Scientist: An arginine sits on a loop between helices in our target, a DNA methylase from Pseudomonas, and a nanobody binder gathers around it.

The target is: MPPKHRPLPAWHKQRARELRTTATDAEVRLWYCLRSGRLGGLKFRRQHPLPPYILDFYCEAAKLAVELDGSQHGGEDDAARTLDLEREGIMVLRFWNDQALKETEAVLQEIYRVASERIALLTL

The starting binder is: EVQLQASGGGLVQAGGSLRLSCAASRSLSDFLIMGWYRQAPGKQRELVASIFSDGSTIYPDSVKGRFAISRDNAENTVYLQMNSLKPEDTAVYYCNTLTKEIREFWGQGTQVTVSS

Co-folded model of the target and the binder:
């Protein structure tokens, strides 16, 4: 099973209906954990505009976008979005909505690990 | 409703140490994240240390290696051990919690003053 990258859309279909409400809850839960520098002093912005996109959460110091994903958003749009952001030097880290809801501490620890590594690399 | 009582601030010489305490009115098992923040005059409030429900901790670089957050579940208390204090650590220190229901609570501030 490939870790951290998006499978083909068919594998998401059984979860589309159950995740529609949880997308809002997951975003709110993760934002409250990230806001006000709560995660190691990292400054995240919510719904950060980077035309033509709006990023779920963005840390400028790490050039890191964190995005929550549901089964109705899979496939080619995510791949094109990732490539465009990488062209701008922005790394994209994605989690499923139910990871953010059910494994919040693990999600936060991974965000902190990746952001810290990115900051160290970017300041060399 | 969560009540947080911060204490242990005071005046200390540079290079000295202080330990802050934050007593909670509920079991620490109810909290997802507890943390210490500080605010110096004319500056924004900033995180100093966090401790997660699994016991893992996070520190910003400005205090890493000098400050240590810990907890005592039996006493419902979170501590901040501050070592090698510098004048720039002078601030009002606040404890904070985010509950597992994503409700945020703040304690009253305790003044820490580090003289040169």
């Amino acid at each position: 099973m490939p870790p951290k990258h998006r499978p083909l859309p068919a594998w998401h279909k059984q979860r589309a209906r159950e995740l529609r409400t949880t997308a809002t809850d997951a975003e709110v839960r993760l934002w409250y954990c990230l806001r006000s520098g709560r995660l190691g002093g990292l400054k995240f912005r919510r719904q950060h505009p980077l035309p033509p996109y709006i990023l779920d959460f963005y840390c400028e110091a790490a050039k890191l976008a964190v995005e929550l994903d549901g089964s109705q958003h899979g496939g080619e749009d995510d791949a094109a979005r990732t490539l465009d952001l990488e062209r701008e030097g922005i790394m994209v880290l994605r989690f499923w909505n139910d990871q953010a809801l059910k494994e919040t501490e693990a999600v936060l620890q991974e965000i902190y690990r990746v952001a810290s590594e990115r900051i160290a690399l970017l300041t060399l | 409703e969560v009540q947080l009582q911060a204490s242990g601030g005071g005046l200390v010489q540079a290079g000295g140490s202080l330990r802050l305490s934050c007593a909670a009115s509920r079991s620490l098992s109810d909290f997802l994240i507890m943390g210490w923040y500080r605010q110096a005059p004319g500056k924004q409030r900033e995180l100093v240390a966090s401790i997660f429900s699994d016991g893992s901790t996070i520190y910003p670089d400005s205090v890493k290696g000098r400050f240590a957050i810990s907890r005592d579940n039996a006493e419902n208390t979170v501590y901040l051990q501050m070592n090698s204090l510098k004048p720039e650590d002078t601030a009002v220190y606040y404890c904070n919690t985010l509950t597992k229901e994503i409700r945020e609570f703040w304690g009253q501030g305790t003044q820490v003053t580090v003289s040169s």

Colleague: That is the target's Arg38. Numbering runs sequentially along each chain, without an antibody scheme. Every structure and binding outcome here is predicted from a modelled interface, not measured.

Scientist: Take L32R with S50R. Binder Leu32 rests against target Glu105, and Ser50 hydrogen-bonds to target Arg38's backbone. True or false: this mutant binds less well than the start.

Colleague: True, far less well by prediction. No reliable pose emerges. An arginine beside Arg38 might be repelled, but either edit could be responsible.

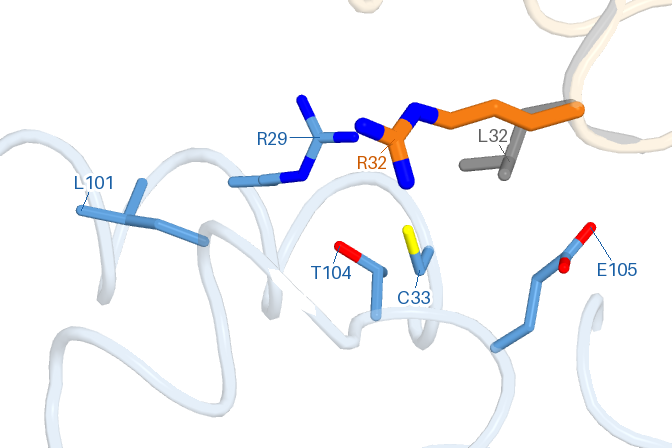
L32R on the earlier pose near target Cys33, Thr104 and Glu105, with the old side chain gray, the new orange and target residues blue. Throughout, dashed lines are the polar contacts of just the one model drawn; a bond that most other predictions lack is treated as absent in the text.

Scientist: Now S50R with E104N. Binder Glu104, in CDR3, forms salt bridges with target Arg35 and Arg38. How is the favourability of binding affected?

Colleague: It falls steeply in the model, again without a dependable pose. Adding a positive charge and removing a negative one probably suits these arginines poorly.

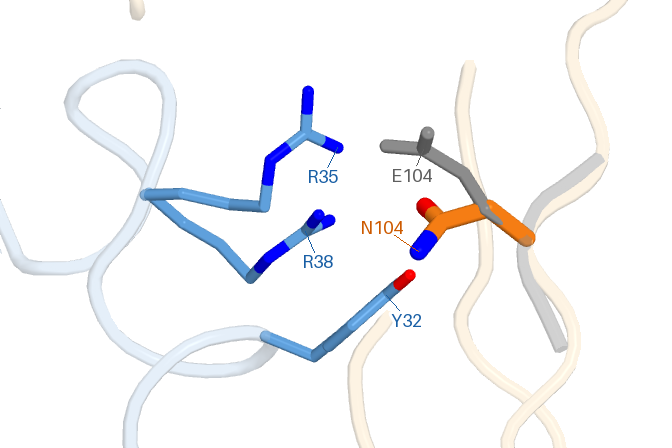
E104N on the earlier pose, near target Tyr32, Arg35 and Arg38.

Scientist: Would S50D, S56Q, Y59L and N96I hurt? Besides Ser50's bond, binder Ser56 hydrogen-bonds to target Gln109, Tyr59's backbone to target Tyr112, and Asn96 to Arg38.

Colleague: No real effect is predicted. Asp50 forms a salt bridge with Arg38, Ile96 leans on it, and Gln56 keeps the Gln109 bond. But Leu59 loses steady contact, and binder Ile33, Leu98 and Glu104 lose their Arg38 interactions. Gains and losses may cancel.

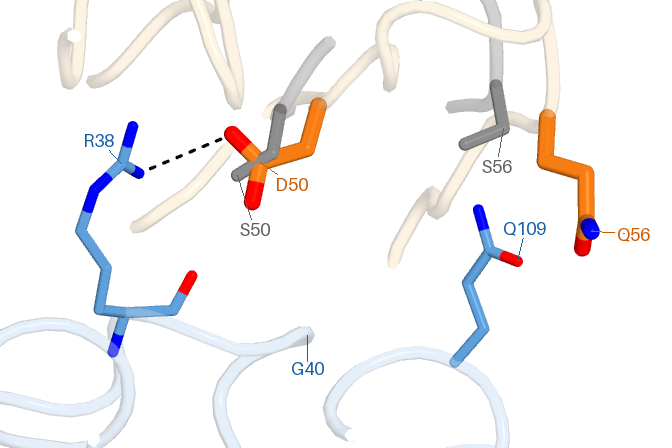
S50D and S56Q with target Arg38, Gly40 and Gln109.

Scientist: L32G alone removes the CDR1 side chain resting on target Glu105. Will the target be bound less tightly?

Colleague: Yes, much less tightly, the prediction says, with no settled pose. Leucine may supply needed packing or steady a loop that glycine loosens.

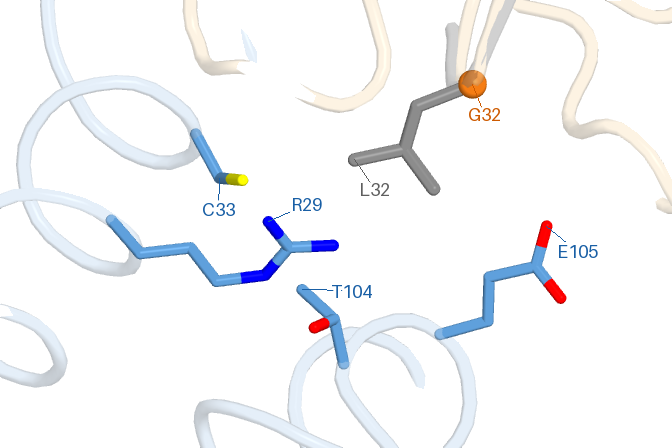
L32G on the earlier pose, near target Cys33, Thr104 and Glu105.

Scientist: Binder Leu98 lies against target Cys33 and Arg38. What happens with L98I?

Colleague: Predicted binding stays level. Ile98 trades Cys33 for target Tyr32 and keeps Arg38, while binder Ile33 and Asn96 let go of that arginine. A similar hydrophobic side chain seems to serve, so the start remains the best design so far.

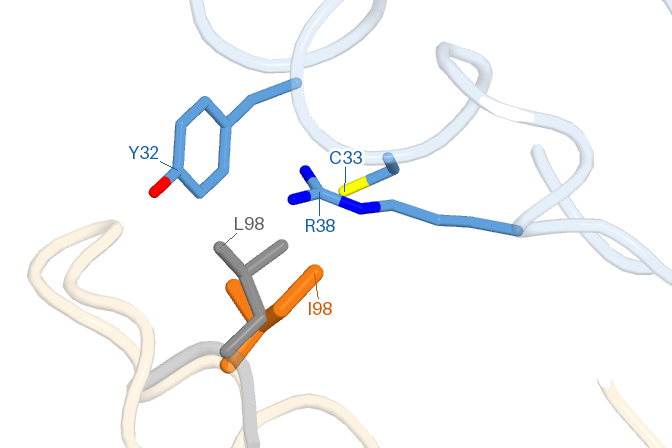
L98I with target Tyr32, Cys33 and Arg38.

Scientist: Binder Ile102, in CDR3, touches target Arg29 and Tyr32. Is I102L a gain-of-binding mutant?

Colleague: Yes, it is predicted to gain, and becomes the best design so far. Leu102 keeps both contacts and adds target Val28. Branching farther from the backbone probably fits this helix face better.

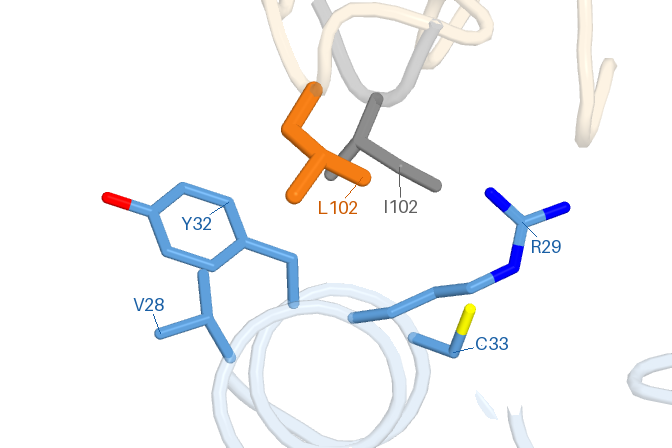
I102L with target Val28, Arg29 and Tyr32.

Scientist: Next, I33L and I58V. Binder Ile33 touches target Cys33 and Arg38; Ile58 touches target Leu39, Gln109 and Tyr112. True or false: binding falls below the best design so far.

Colleague: False; it is expected to bind about as well. Leu33 keeps only Arg38, and Val58 meets target Gly40 and Tyr112. Both stay hydrophobic, which may explain the tolerance. Neither is carried forward.

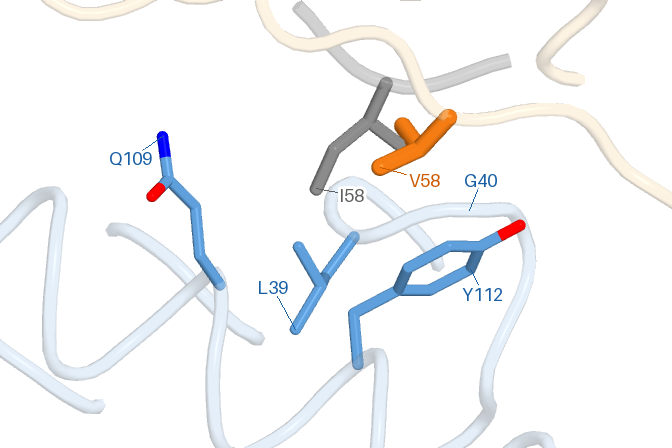
I58V with target Leu39, Gly40, Gln109 and Tyr112.

Scientist: Binder Ser53, in CDR2, hydrogen-bonds to target Glu105. How does S53Y affect the favourability of binding?

Colleague: It drops sharply in the model. The pose shifts, Tyr53 finds no steady partner, and contacts with target Gln109, Cys33 and Arg29 disappear elsewhere. The ring is probably too large here.

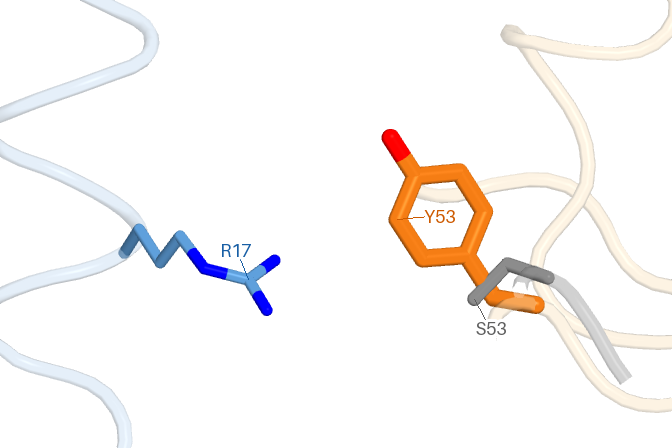
S53Y with the old binder laid onto the new pose, showing target Arg17.

Scientist: Would I33V with S56F hurt? They replace Ile33 against target Cys33 and Arg38, and Ser56 bonded to target Gln109.

Colleague: Yes, they are predicted to hurt. Val33 only grazes Arg38, and Phe56 lies against Gln109 without bonding, though binder Asp54 picks up a bond there. Shorter reach or the lost hydroxyl could be the cause.

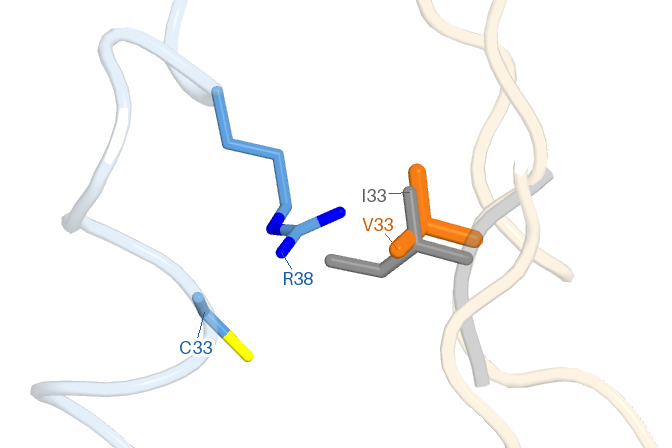
I33V with target Cys33 and Arg38.

Scientist: Consider F52L, S56D, N96Y and L98I. Binder Phe52 touches target Glu105 and Leu108, Ser56 bonds to Gln109, Asn96 bonds to Arg38, and Leu98 touches target Tyr32, Cys33 and Arg38. Is the target held less tightly?

Colleague: Yes, far less by prediction, with no trustworthy pose. L98I was tolerated earlier. Tyr96 might crowd Arg38, or Asp56 might repel Glu105, but neither is isolated.

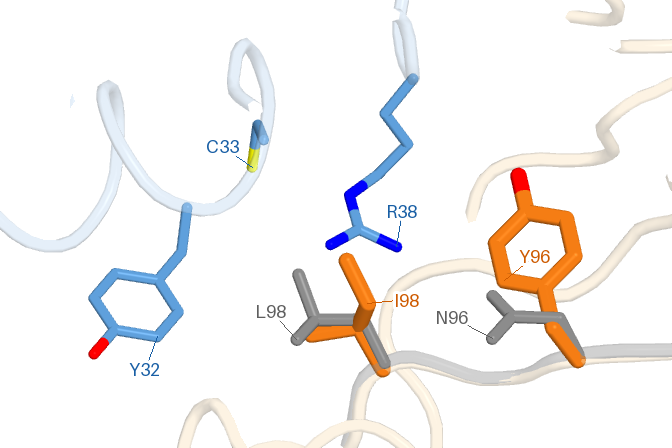
L98I and N96Y on the earlier pose, near target Tyr32, Cys33 and Arg38.

Scientist: What happens with D54G, T57S, I58L and L102Y? Binder Asp54 sits against target Glu105, Thr57 brushes Gln109, Ile58 touches Leu39, Gln109 and Tyr112, and Leu102 covers Val28, Arg29 and Tyr32.

Colleague: Predicted binding improves, and all four enter the best design so far. Gly54 bonds to Glu105 through its backbone, Ser57 has no steady contact, and Leu58 keeps Leu39 and Tyr112. Tyr102 retains the packing and hydrogen-bonds to Arg29. Binder Tyr37 also bonds to target Ser36's backbone. Removing an acid beside Glu105 plausibly helps, but no edit earns sole credit.

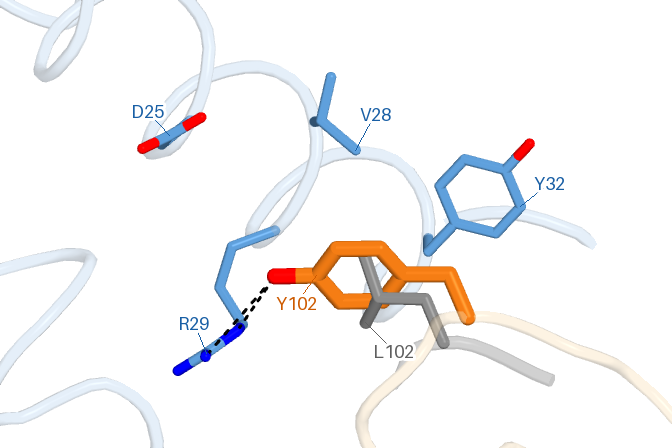
L102Y with target Asp25, Val28, Arg29 and Tyr32.

Scientist: Then F52L with Y102L, replacing the binder's ring against target Glu105 and Leu108 and the ring bonded to target Arg29. Is that a gain-of-binding mutant?

Colleague: Yes, a predicted gain, making it the best design so far. Both leucines keep the packing partners, the Arg29 bond goes, and binder Leu98 regains target Cys33. Evidently that bond is dispensable, and F52L alone is unlikely to explain the earlier collapse. The contacts don't clearly account for the gain.

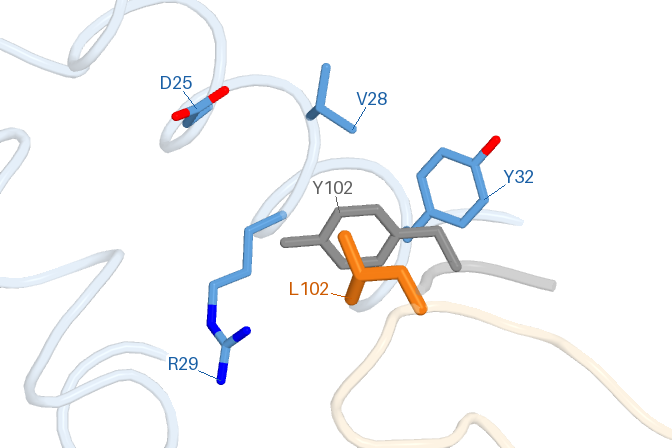
Y102L with target Asp25, Val28, Arg29 and Tyr32.

Scientist: Take I33T with L98Y. Binder Ile33 now touches target Cys33, Arg38 and Leu108; Leu98 touches target Tyr32, Cys33 and Arg38. True or false: binding weakens.

Colleague: True, greatly in the prediction, and no convincing pose remains. A shorter polar residue and a bulky ring may both disturb this closely packed patch.

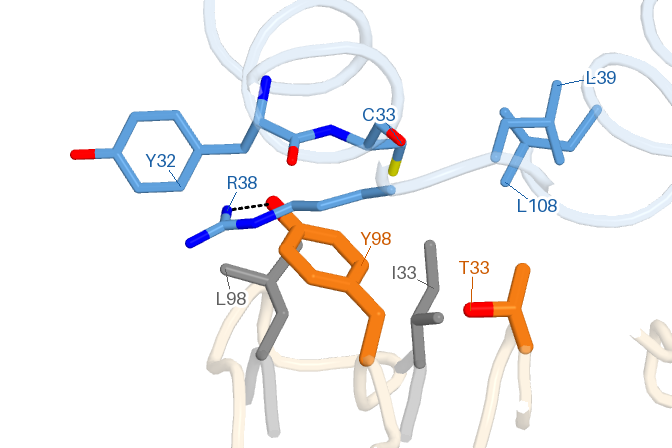
L98Y and I33T near target Tyr32, Cys33, Arg38 and Leu108.

Scientist: How do S53T and Y59F affect favourability? Binder Ser53 bonds to target Glu105, and Tyr59's backbone to target Tyr112.

Colleague: It is essentially unchanged in the model. Thr53 only brushes Glu105, while Phe59 keeps the backbone bond, which needs no side-chain hydroxyl.

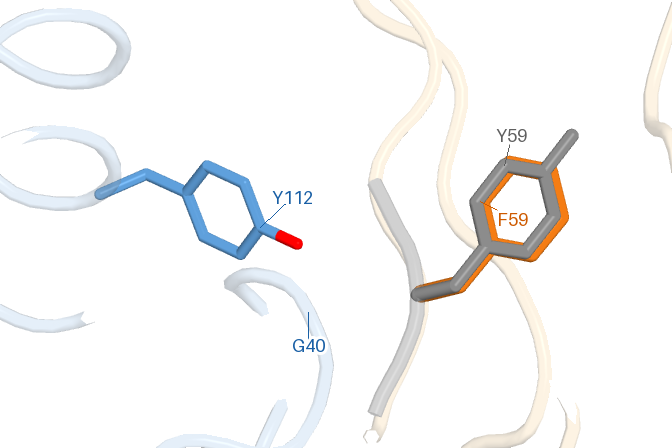
Y59F with target Gly40 and Tyr112.

Scientist: Would S53T alone hurt, replacing that serine bonded to target Glu105?

Colleague: No real effect is expected, and the serine stays. Thr53 again hardly reaches Glu105. Since threonine passes and tyrosine doesn't, size probably matters more than the bond.

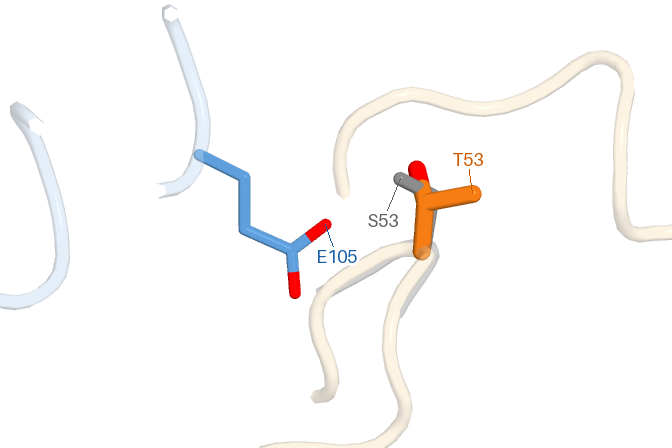
S53T with target Glu105.

Scientist: With L32F and L98K, is the target bound less tightly? Binder Leu32 now touches target Cys33 and Thr104, and Leu98 still touches target Tyr32, Cys33 and Arg38.

Colleague: Yes, much less tightly by prediction, with no credible pose. Phenylalanine may be too bulky, and lysine would put a positive charge beside Arg38; their effects can't be separated.

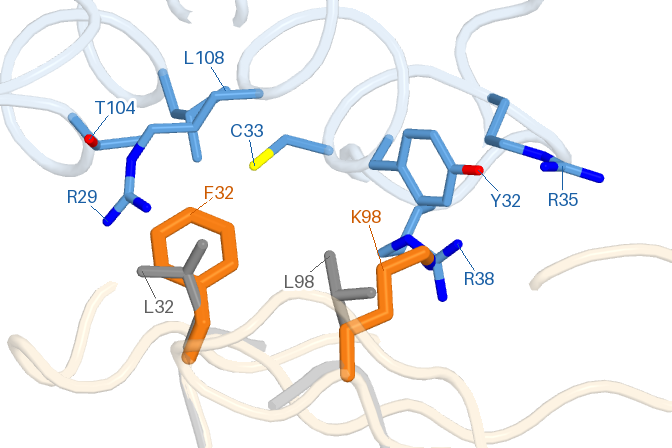
L32F and L98K on the earlier pose, near target Tyr32, Cys33, Arg38 and Thr104.

Scientist: Which design is best overall?

Colleague: The one carrying F52L, D54G, T57S, I58L and I102L, predicted to bind far better than the start, with a confidently modelled interface.

Its sequence is: EVQLQASGGGLVQAGGSLRLSCAASRSLSDFLIMGWYRQAPGKQRELVASILSGGSSLYPDSVKGRFAISRDNAENTVYLQMNSLKPEDTAVYYCNTLTKELREFWGQGTQVTVSS

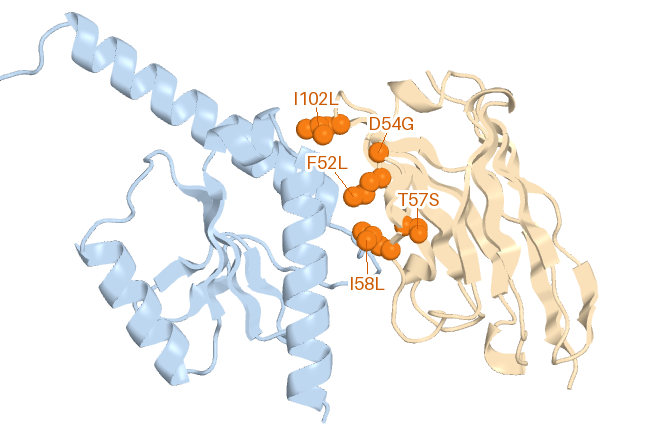
The final complex, target pale blue and binder pale orange, with side chains that differ from the start as orange spheres.

Scientist: So what does this target want?

Colleague: The predictions favor medium-sized aliphatic side chains on the binder: Leu32, Ile33 and Leu98 around target Cys33, Leu52 against Leu108, Leu58 against Leu39 and Tyr112, and Leu102 over Val28, Arg29 and Tyr32. Target Arg38 takes polar or acidic partners, here binder Ser50, Asn96 and Glu104. Facing target Glu105 and Gln109, small neutral residues suit binder positions 53, 54 and 56, though glutamine passes at 56.

The clearest things to avoid are glycine at binder position 32 and tyrosine at 53. Positive charges at 50 or 98, rings at 32, 56, 96 or 98, and shorter residues at 33 are also disfavored, though only alongside other edits.